# Nanobody design against a PABC domain-containing protein

The target is a PABC domain-containing protein from Mesangiospermae.

Target sequence: MDNNNMPLPIGALASNLANTSPEQQRTMLGENLYPLVEKLEVESAAKVTGILLEMDQTEVLHLLASPEALEAKVAEAIDVLRSVAVGGAAEQLASLNLS

Starting nanobody, numbered sequentially along the chain: QGQLVESGGGLVQPGGSLRLSCADAGSTEGVIITGWYRQAPGKERELVARITSSGITNYADFVKGRFTISRDNAKSTLYLQMNSLKPEDTAMYYCAKLQRPSPPDLELYWGQGTRVTVSA

This is the structural model for those sequences.
Amino acid sequence: MDNNNMPLPIGALASNLANTSPEQQRTMLGENLYPLVEKLEVESAAKVTGILLEMDQTEVLHLLASPEALEAKVAEAIDVLRSVAVGGAAEQLASLNLS
Amino acid sequence: QGQLVESGGGLVQPGGSLRLSCADAGSTEGVIITGWYRQAPGKERELVARITSSGITNYADFVKGRFTISRDNAKSTLYLQMNSLKPEDTAMYYCAKLQRPSPPDLELYWGQGTRVTVSA
Repeated sequence: MDNNNMPLPIGALASNLANTSPEQQRTMLGENLYPLVEKLEVESAAKVTGILLEMDQTEVLHLLASPEALEAKVAEAIDVLRSVAVGGAAEQLASLNLS
Repeated sequence: QGQLVESGGGLVQPGGSLRLSCADAGSTEGVIITGWYRQAPGKERELVARITSSGITNYADFVKGRFTISRDNAKSTLYLQMNSLKPEDTAMYYCAKLQRPSPPDLELYWGQGTRVTVSA
């Protein structure tokens, strides 16, 4: 109840992640991350979220807890997507790593 | 897109109700979020409502309690109950799912849409 949102960044989410498979961990992170990304970038929200989910879990949790960090990382991901689109290489998309 | 099939659209008077359905014949593995979007002529597509795999819902501000999203996991069907419809709700309504079939792929799949017309 304190700290803006008890279940999102530290409480229930972090606890639930500790006892789930890697596949379910990505689903839980994606569920929380996608709505926030969509507010910042409607048309590419799925692609941006997919990029962000490739980062390690600690960094993703930080993004969920910090609107400023999320906005900056979303901007980075958008710049990467634009660079790939300008270059036209599908290989560049396959090699994207933010971690 | 041949995996999501919307139904339930139609012509309705202001103040009326409709229930939209979206049947998902595709895989449910890796589905993160499902939702409804709408697009009026000449406007950008906008979120109406979404529901996460864990059941958390979000609604656009213009909904103001008039619409309810729900999901029947056994039938792989998403619903949108629309009450107190207004002319400004006239749009094509699309079902969408956000799915991670395999990393790094995260894809947003769309249905073909169902038309809702609210006119006096």

All structures and binding effects here are computed rather than measured, with candidates compared by a model's score for the interface.

1. The first candidate carries Thr52Asn in the nanobody's CDR2, where the threonine rests against target Glu31. The mutation is predicted to be neutral, so the starting design remains the baseline. Asn52 keeps the same contact, suggesting that either small polar side chain can serve.

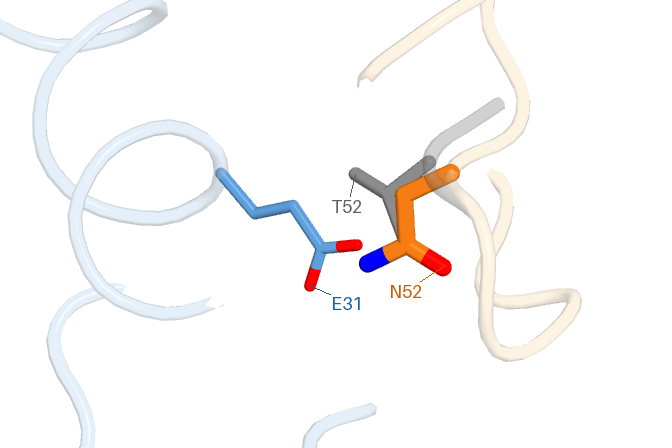
Thr52Asn beside target Glu31, with the old side chain in gray, the new one in orange and target residues in blue. Each close-up shows one of several predicted models, with close polar atoms joined by dashes; some don't hold up in repeat predictions, and the text doesn't count them.

2. Glu29Asp shortens an acidic CDR1 residue that has no consistent contact with the target. The candidate ranks about level with the baseline and is set aside. Asp29 finds no steady partner either, which probably explains the indifference.

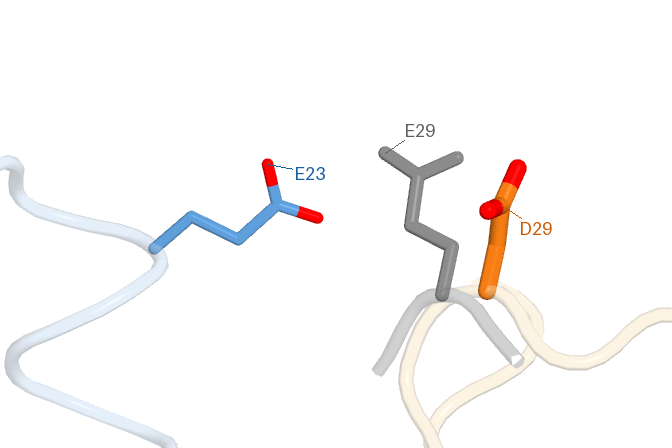
Glu29Asp, shown with target Glu23.

3. Ser54Tyr puts an aromatic ring in CDR2, where the serine hydrogen-bonds to target Glu31 through both backbone and side chain. The result is inferior by the score, and serine stays. The variant cannot be placed reliably on the target; a plausible cause is the loss of a hydroxyl held close to the backbone, within reach of the carboxylate.

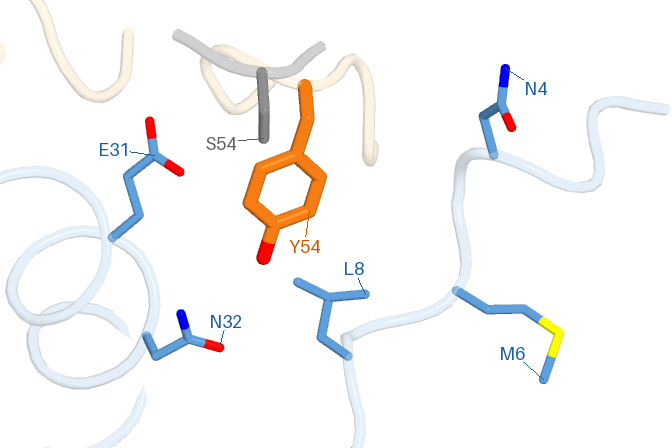
Ser54Tyr with target Asn4, Met6, Leu8, Glu31 and Asn32.

4. Val31His alters a CDR1 residue that only grazes target Thr27. The modelled interaction gets weaker, and the mutation is dropped. No dependable binding geometry emerges, and the valine's marginal contact does not explain the loss.

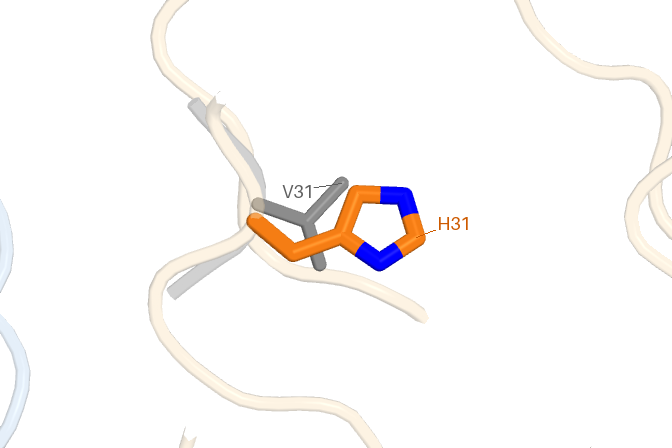
Val31His, with no target residue near enough to be drawn.

5. Ser53Asn changes another CDR2 serine with backbone and side-chain hydrogen bonds to target Glu31. This candidate ranks better and becomes the baseline. Asn53 gives up the side-chain bond, keeps the backbone one and now lies against target Thr27. Its longer reach along the helix may outweigh the lost bond.

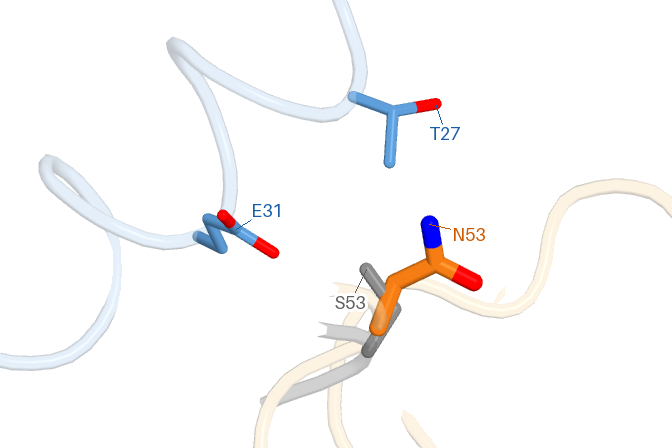
Ser53Asn with target Thr27 and Glu31.

6. Ile32Leu moves the branch point of a CDR1 side chain that sits against target Thr27, Gly30 and Glu31. The score is essentially unchanged, and the baseline keeps isoleucine. Leu32 covers Thr27 and Gly30 but not Glu31, so either aliphatic shape seems to fit here.

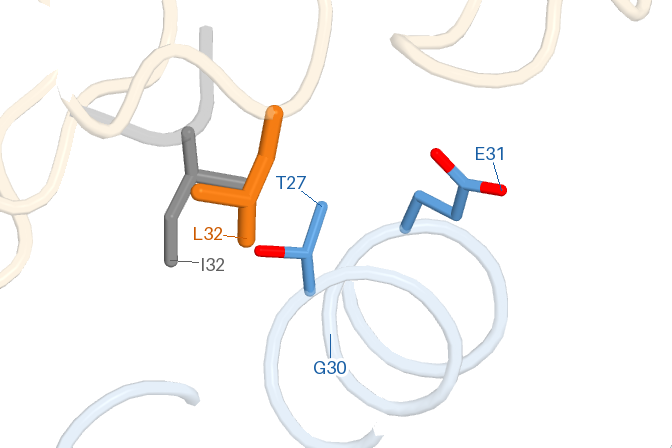
Ile32Leu with target Thr27, Gly30 and Glu31.

7. Leu108Trp enlarges a CDR3 residue in only glancing contact with target Tyr34 and Ala46. The mutation is predicted to be beneficial and is carried forward. Trp108 lies against Tyr34 and hydrogen-bonds to it, as an indole's broad face and NH group allow. That gain apparently offsets losses elsewhere: binder Ile33 leaves target Glu31 and Pro35, and binder Tyr37 loses its hydrogen bond to target Glu38.

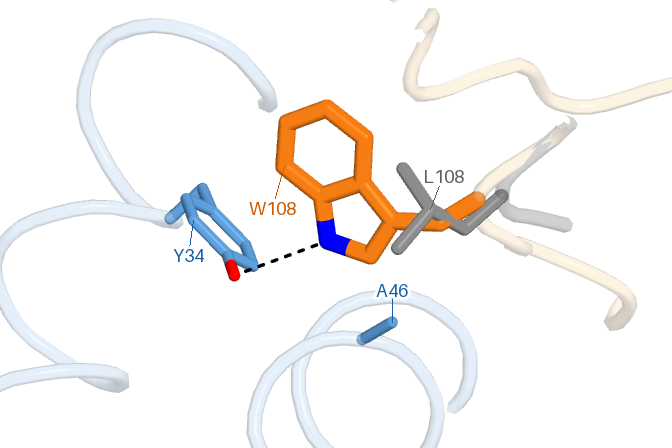
Leu108Trp with target Tyr34 and Ala46, the old binder superimposed on the new pose.

8. Pro103Met replaces a CDR3 proline that just brushes target Glu54. The candidate ranks worse and is discarded. Met103 makes fuller contact with Glu54, so the contacts do not account for the result; the proline may help shape the loop.

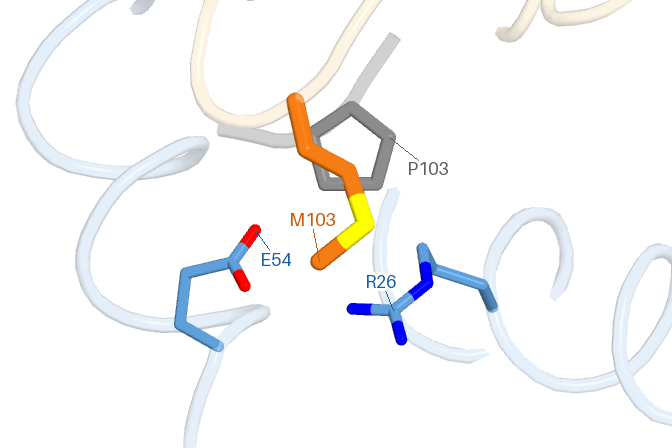
Pro103Met with target Arg26 and Glu54.

9. Leu106Pro changes the CDR3 leucine that nestles against target Ala46, Thr49 and Gly50. The modelled interaction becomes far weaker, and leucine is retained. The variant's placement is uncertain. Leucine probably fills the space over these small helix residues, whereas proline has less reach and constrains the backbone.

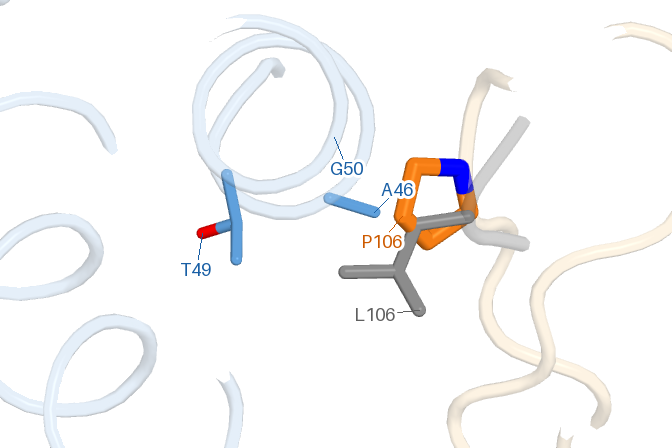
Leu106Pro with target Ala46, Thr49 and Gly50.

10. Trp108Ile substitutes an aliphatic side chain for the indole that contacts and hydrogen-bonds to target Tyr34. It is far inferior by the score, so tryptophan stays. Ile108 touches target Ala46 instead, while binder Ile33 and Tyr37 recover the contacts lost in candidate 7. Their return does not compensate, which supports the pairing with Tyr34 as the more valuable interaction.

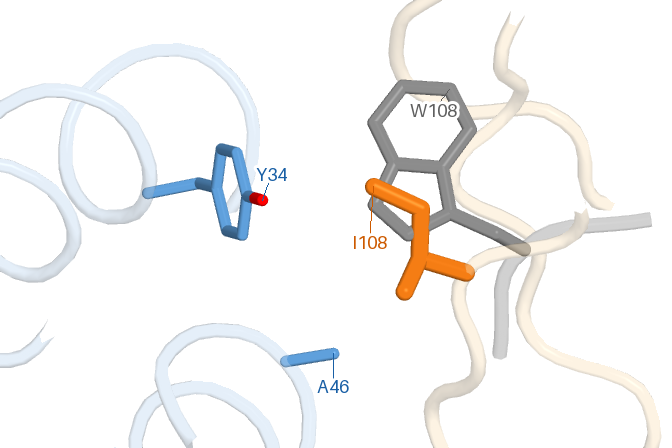
Trp108Ile with target Tyr34 and Ala46.

11. Leu98Phe introduces a ring at a CDR3 position whose leucine also leans on target Tyr34. The mutation is predicted to be strongly deleterious and is rejected. With no trustworthy pose, the cause is conjecture, but a larger, more rigid side chain may crowd a tyrosine already flanked by binder Ile33 and Trp108.

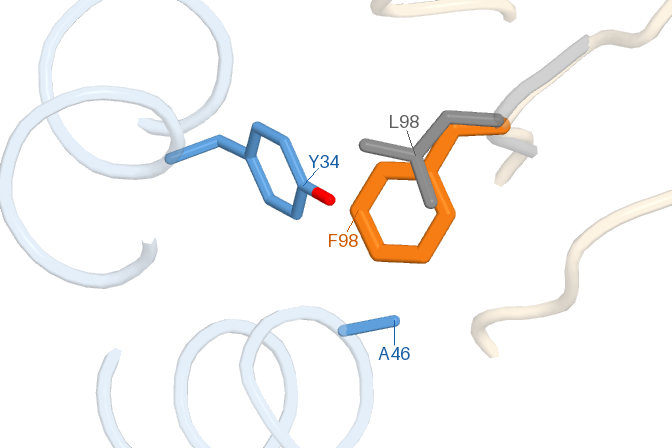
Leu98Phe with target Tyr34 and Ala46, the variant overlaid on the baseline pose.

12. Thr52Tyr and Leu106Met come together, altering the CDR2 contact with target Glu31 and the CDR3 contact with target Ala46, Thr49 and Gly50. The pair ranks far worse, and neither is kept. The model settles on no convincing arrangement. Tyrosine may be too bulky, or methionine may fit less snugly than leucine, but the two effects cannot be separated.

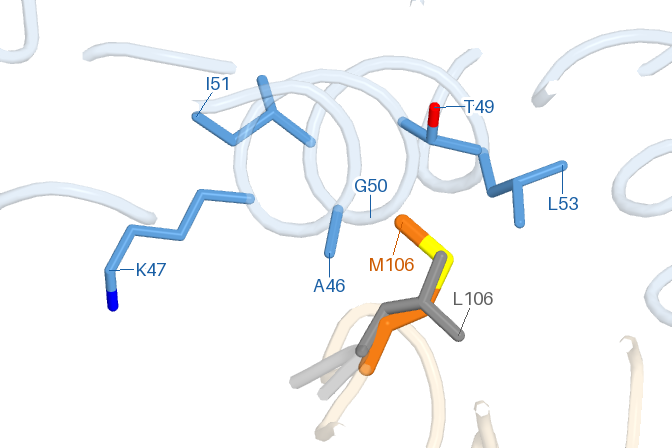
Leu106Met with target Ala46, Thr49, Gly50 and their neighbours, the variant overlaid on the baseline pose.

13. Ile32Leu is now combined with Pro104Gly; the isoleucine touches target Thr27, Gly30 and Glu31, and the CDR3 proline rests on target Glu54. The combination is superior by the score, and both mutations enter the baseline. Leu32 preserves the isoleucine's contacts, while Gly104 forms a backbone hydrogen bond to Glu54, perhaps because removing proline frees an amide NH and loosens the loop. The neutral result of candidate 6 points toward glycine as the contributor, although that baseline differs and Pro104Gly is not tested alone.

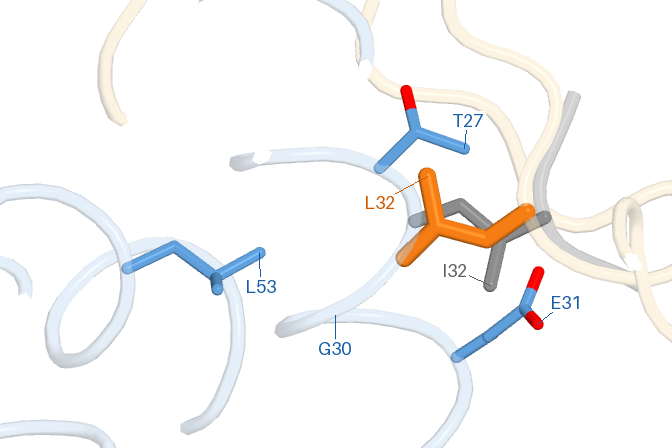
Ile32Leu with target Thr27, Gly30, Glu31 and Leu53.

14. Gly104Arg adds a long, positive side chain where glycine makes its backbone hydrogen bond to target Glu54. The modelled interaction weakens sharply, and glycine remains. Arg104 keeps that bond and also lies against Glu54, without forming a salt bridge. These contacts leave the drop unexplained; the loop may prefer a conformation most accessible to glycine.

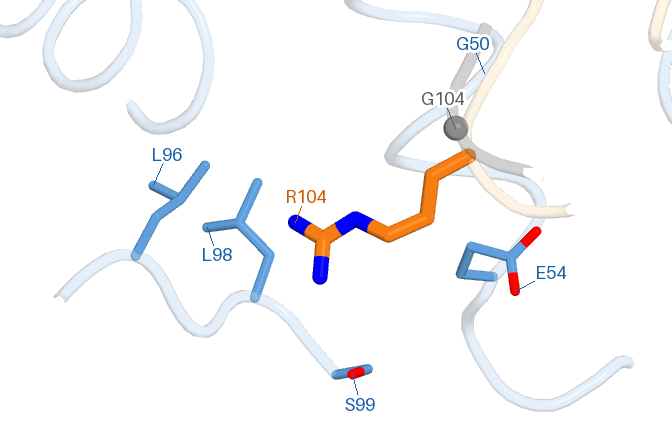
Gly104Arg with target Gly50, Glu54, Leu96, Leu98 and Ser99.

15. Ser54Tyr is tried on the current baseline, where the serine still makes backbone and side-chain hydrogen bonds to target Glu31. The candidate ranks far worse and is not adopted. Again its pose is unreliable, suggesting that the intervening mutations have not made tyrosine a workable substitute.

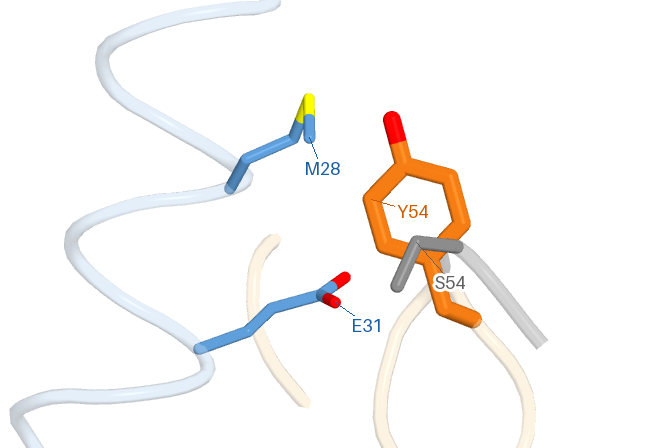
Ser54Tyr with target Met28 and Glu31.

16. Arg50Asn exchanges the CDR2 arginine, salt-bridged to target Glu38, for a shorter neutral amide. The predicted effect is strongly deleterious, so arginine is kept. The complex is too uncertain for new contacts to be assigned, but asparagine cannot supply the charge pairing that likely anchors this side of the interface.

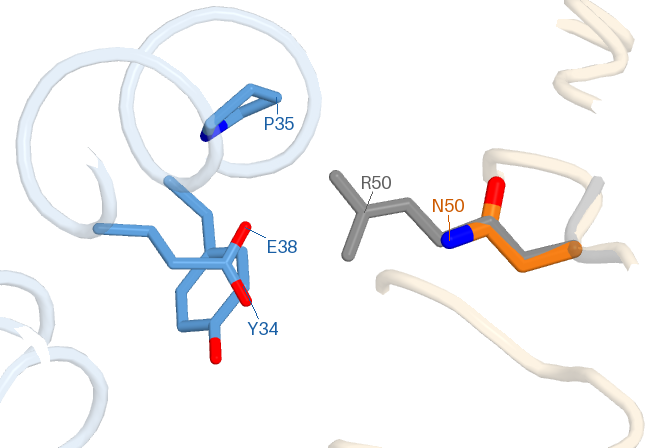
Arg50Asn with target Tyr34, Pro35 and Glu38, the variant overlaid on the baseline pose.

17. Ser54Gly removes the side chain of the serine that hydrogen-bonds to target Glu31. By the score this candidate is far inferior, and the baseline stands. It too lacks a well-defined pose. Since both glycine and tyrosine fare poorly, excess bulk cannot be the whole explanation, and the position of serine's hydroxyl probably matters.

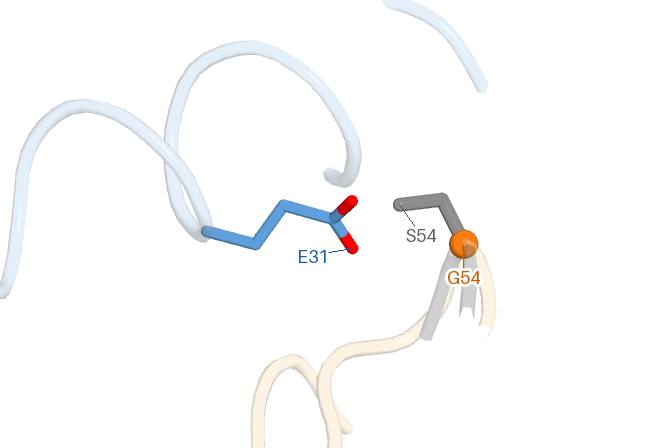
Ser54Gly with target Glu31, the variant overlaid on the baseline pose.

The best design overall is candidate 13, which carries Ile32Leu, Ser53Asn, Pro104Gly and Leu108Trp. It ranks far better than the start, and its interface is predicted with moderate confidence.

Final nanobody: QGQLVESGGGLVQPGGSLRLSCADAGSTEGVLITGWYRQAPGKERELVARITNSGITNYADFVKGRFTISRDNAKSTLYLQMNSLKPEDTAMYYCAKLQRPSPGDLEWYWGQGTRVTVSA

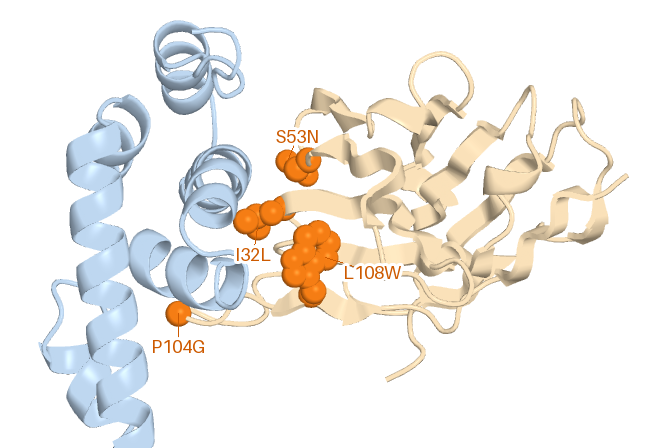
The whole final complex, with the target in pale blue, the binder in pale orange and the side chains that differ from the start as orange spheres.

The predictions favor a binder that meets the target's glutamates with well-placed polar groups. Around target Glu31, that means Ser54 for hydrogen bonding, Asn53 reaching on to target Thr27, and threonine or asparagine at position 52. Target Glu38 is best served by the long, positive Arg50. Target Glu54 takes a backbone hydrogen bond from the flexible Gly104 and a salt bridge from Arg100, whose importance is untested.

Between these polar anchors, the predictions favor closely fitted hydrophobic side chains. Binder Trp108, Leu98 and Ile33 gather around target Tyr34, with the indole adding a hydrogen bond. Binder Leu106 covers target Ala46, Thr49 and Gly50, and leucine or isoleucine at position 32 covers target Thr27 and Gly30.

The binder changes predicted to be worth avoiding are tyrosine or glycine at 54, asparagine at 50, phenylalanine at 98, proline at 106 and an aliphatic residue in place of Trp108, along with Val31His and the Thr52Tyr and Leu106Met pair. Long side chains at 103 and 104 are also disfavored: methionine and arginine, respectively, add contact with target Glu54 yet rank worse.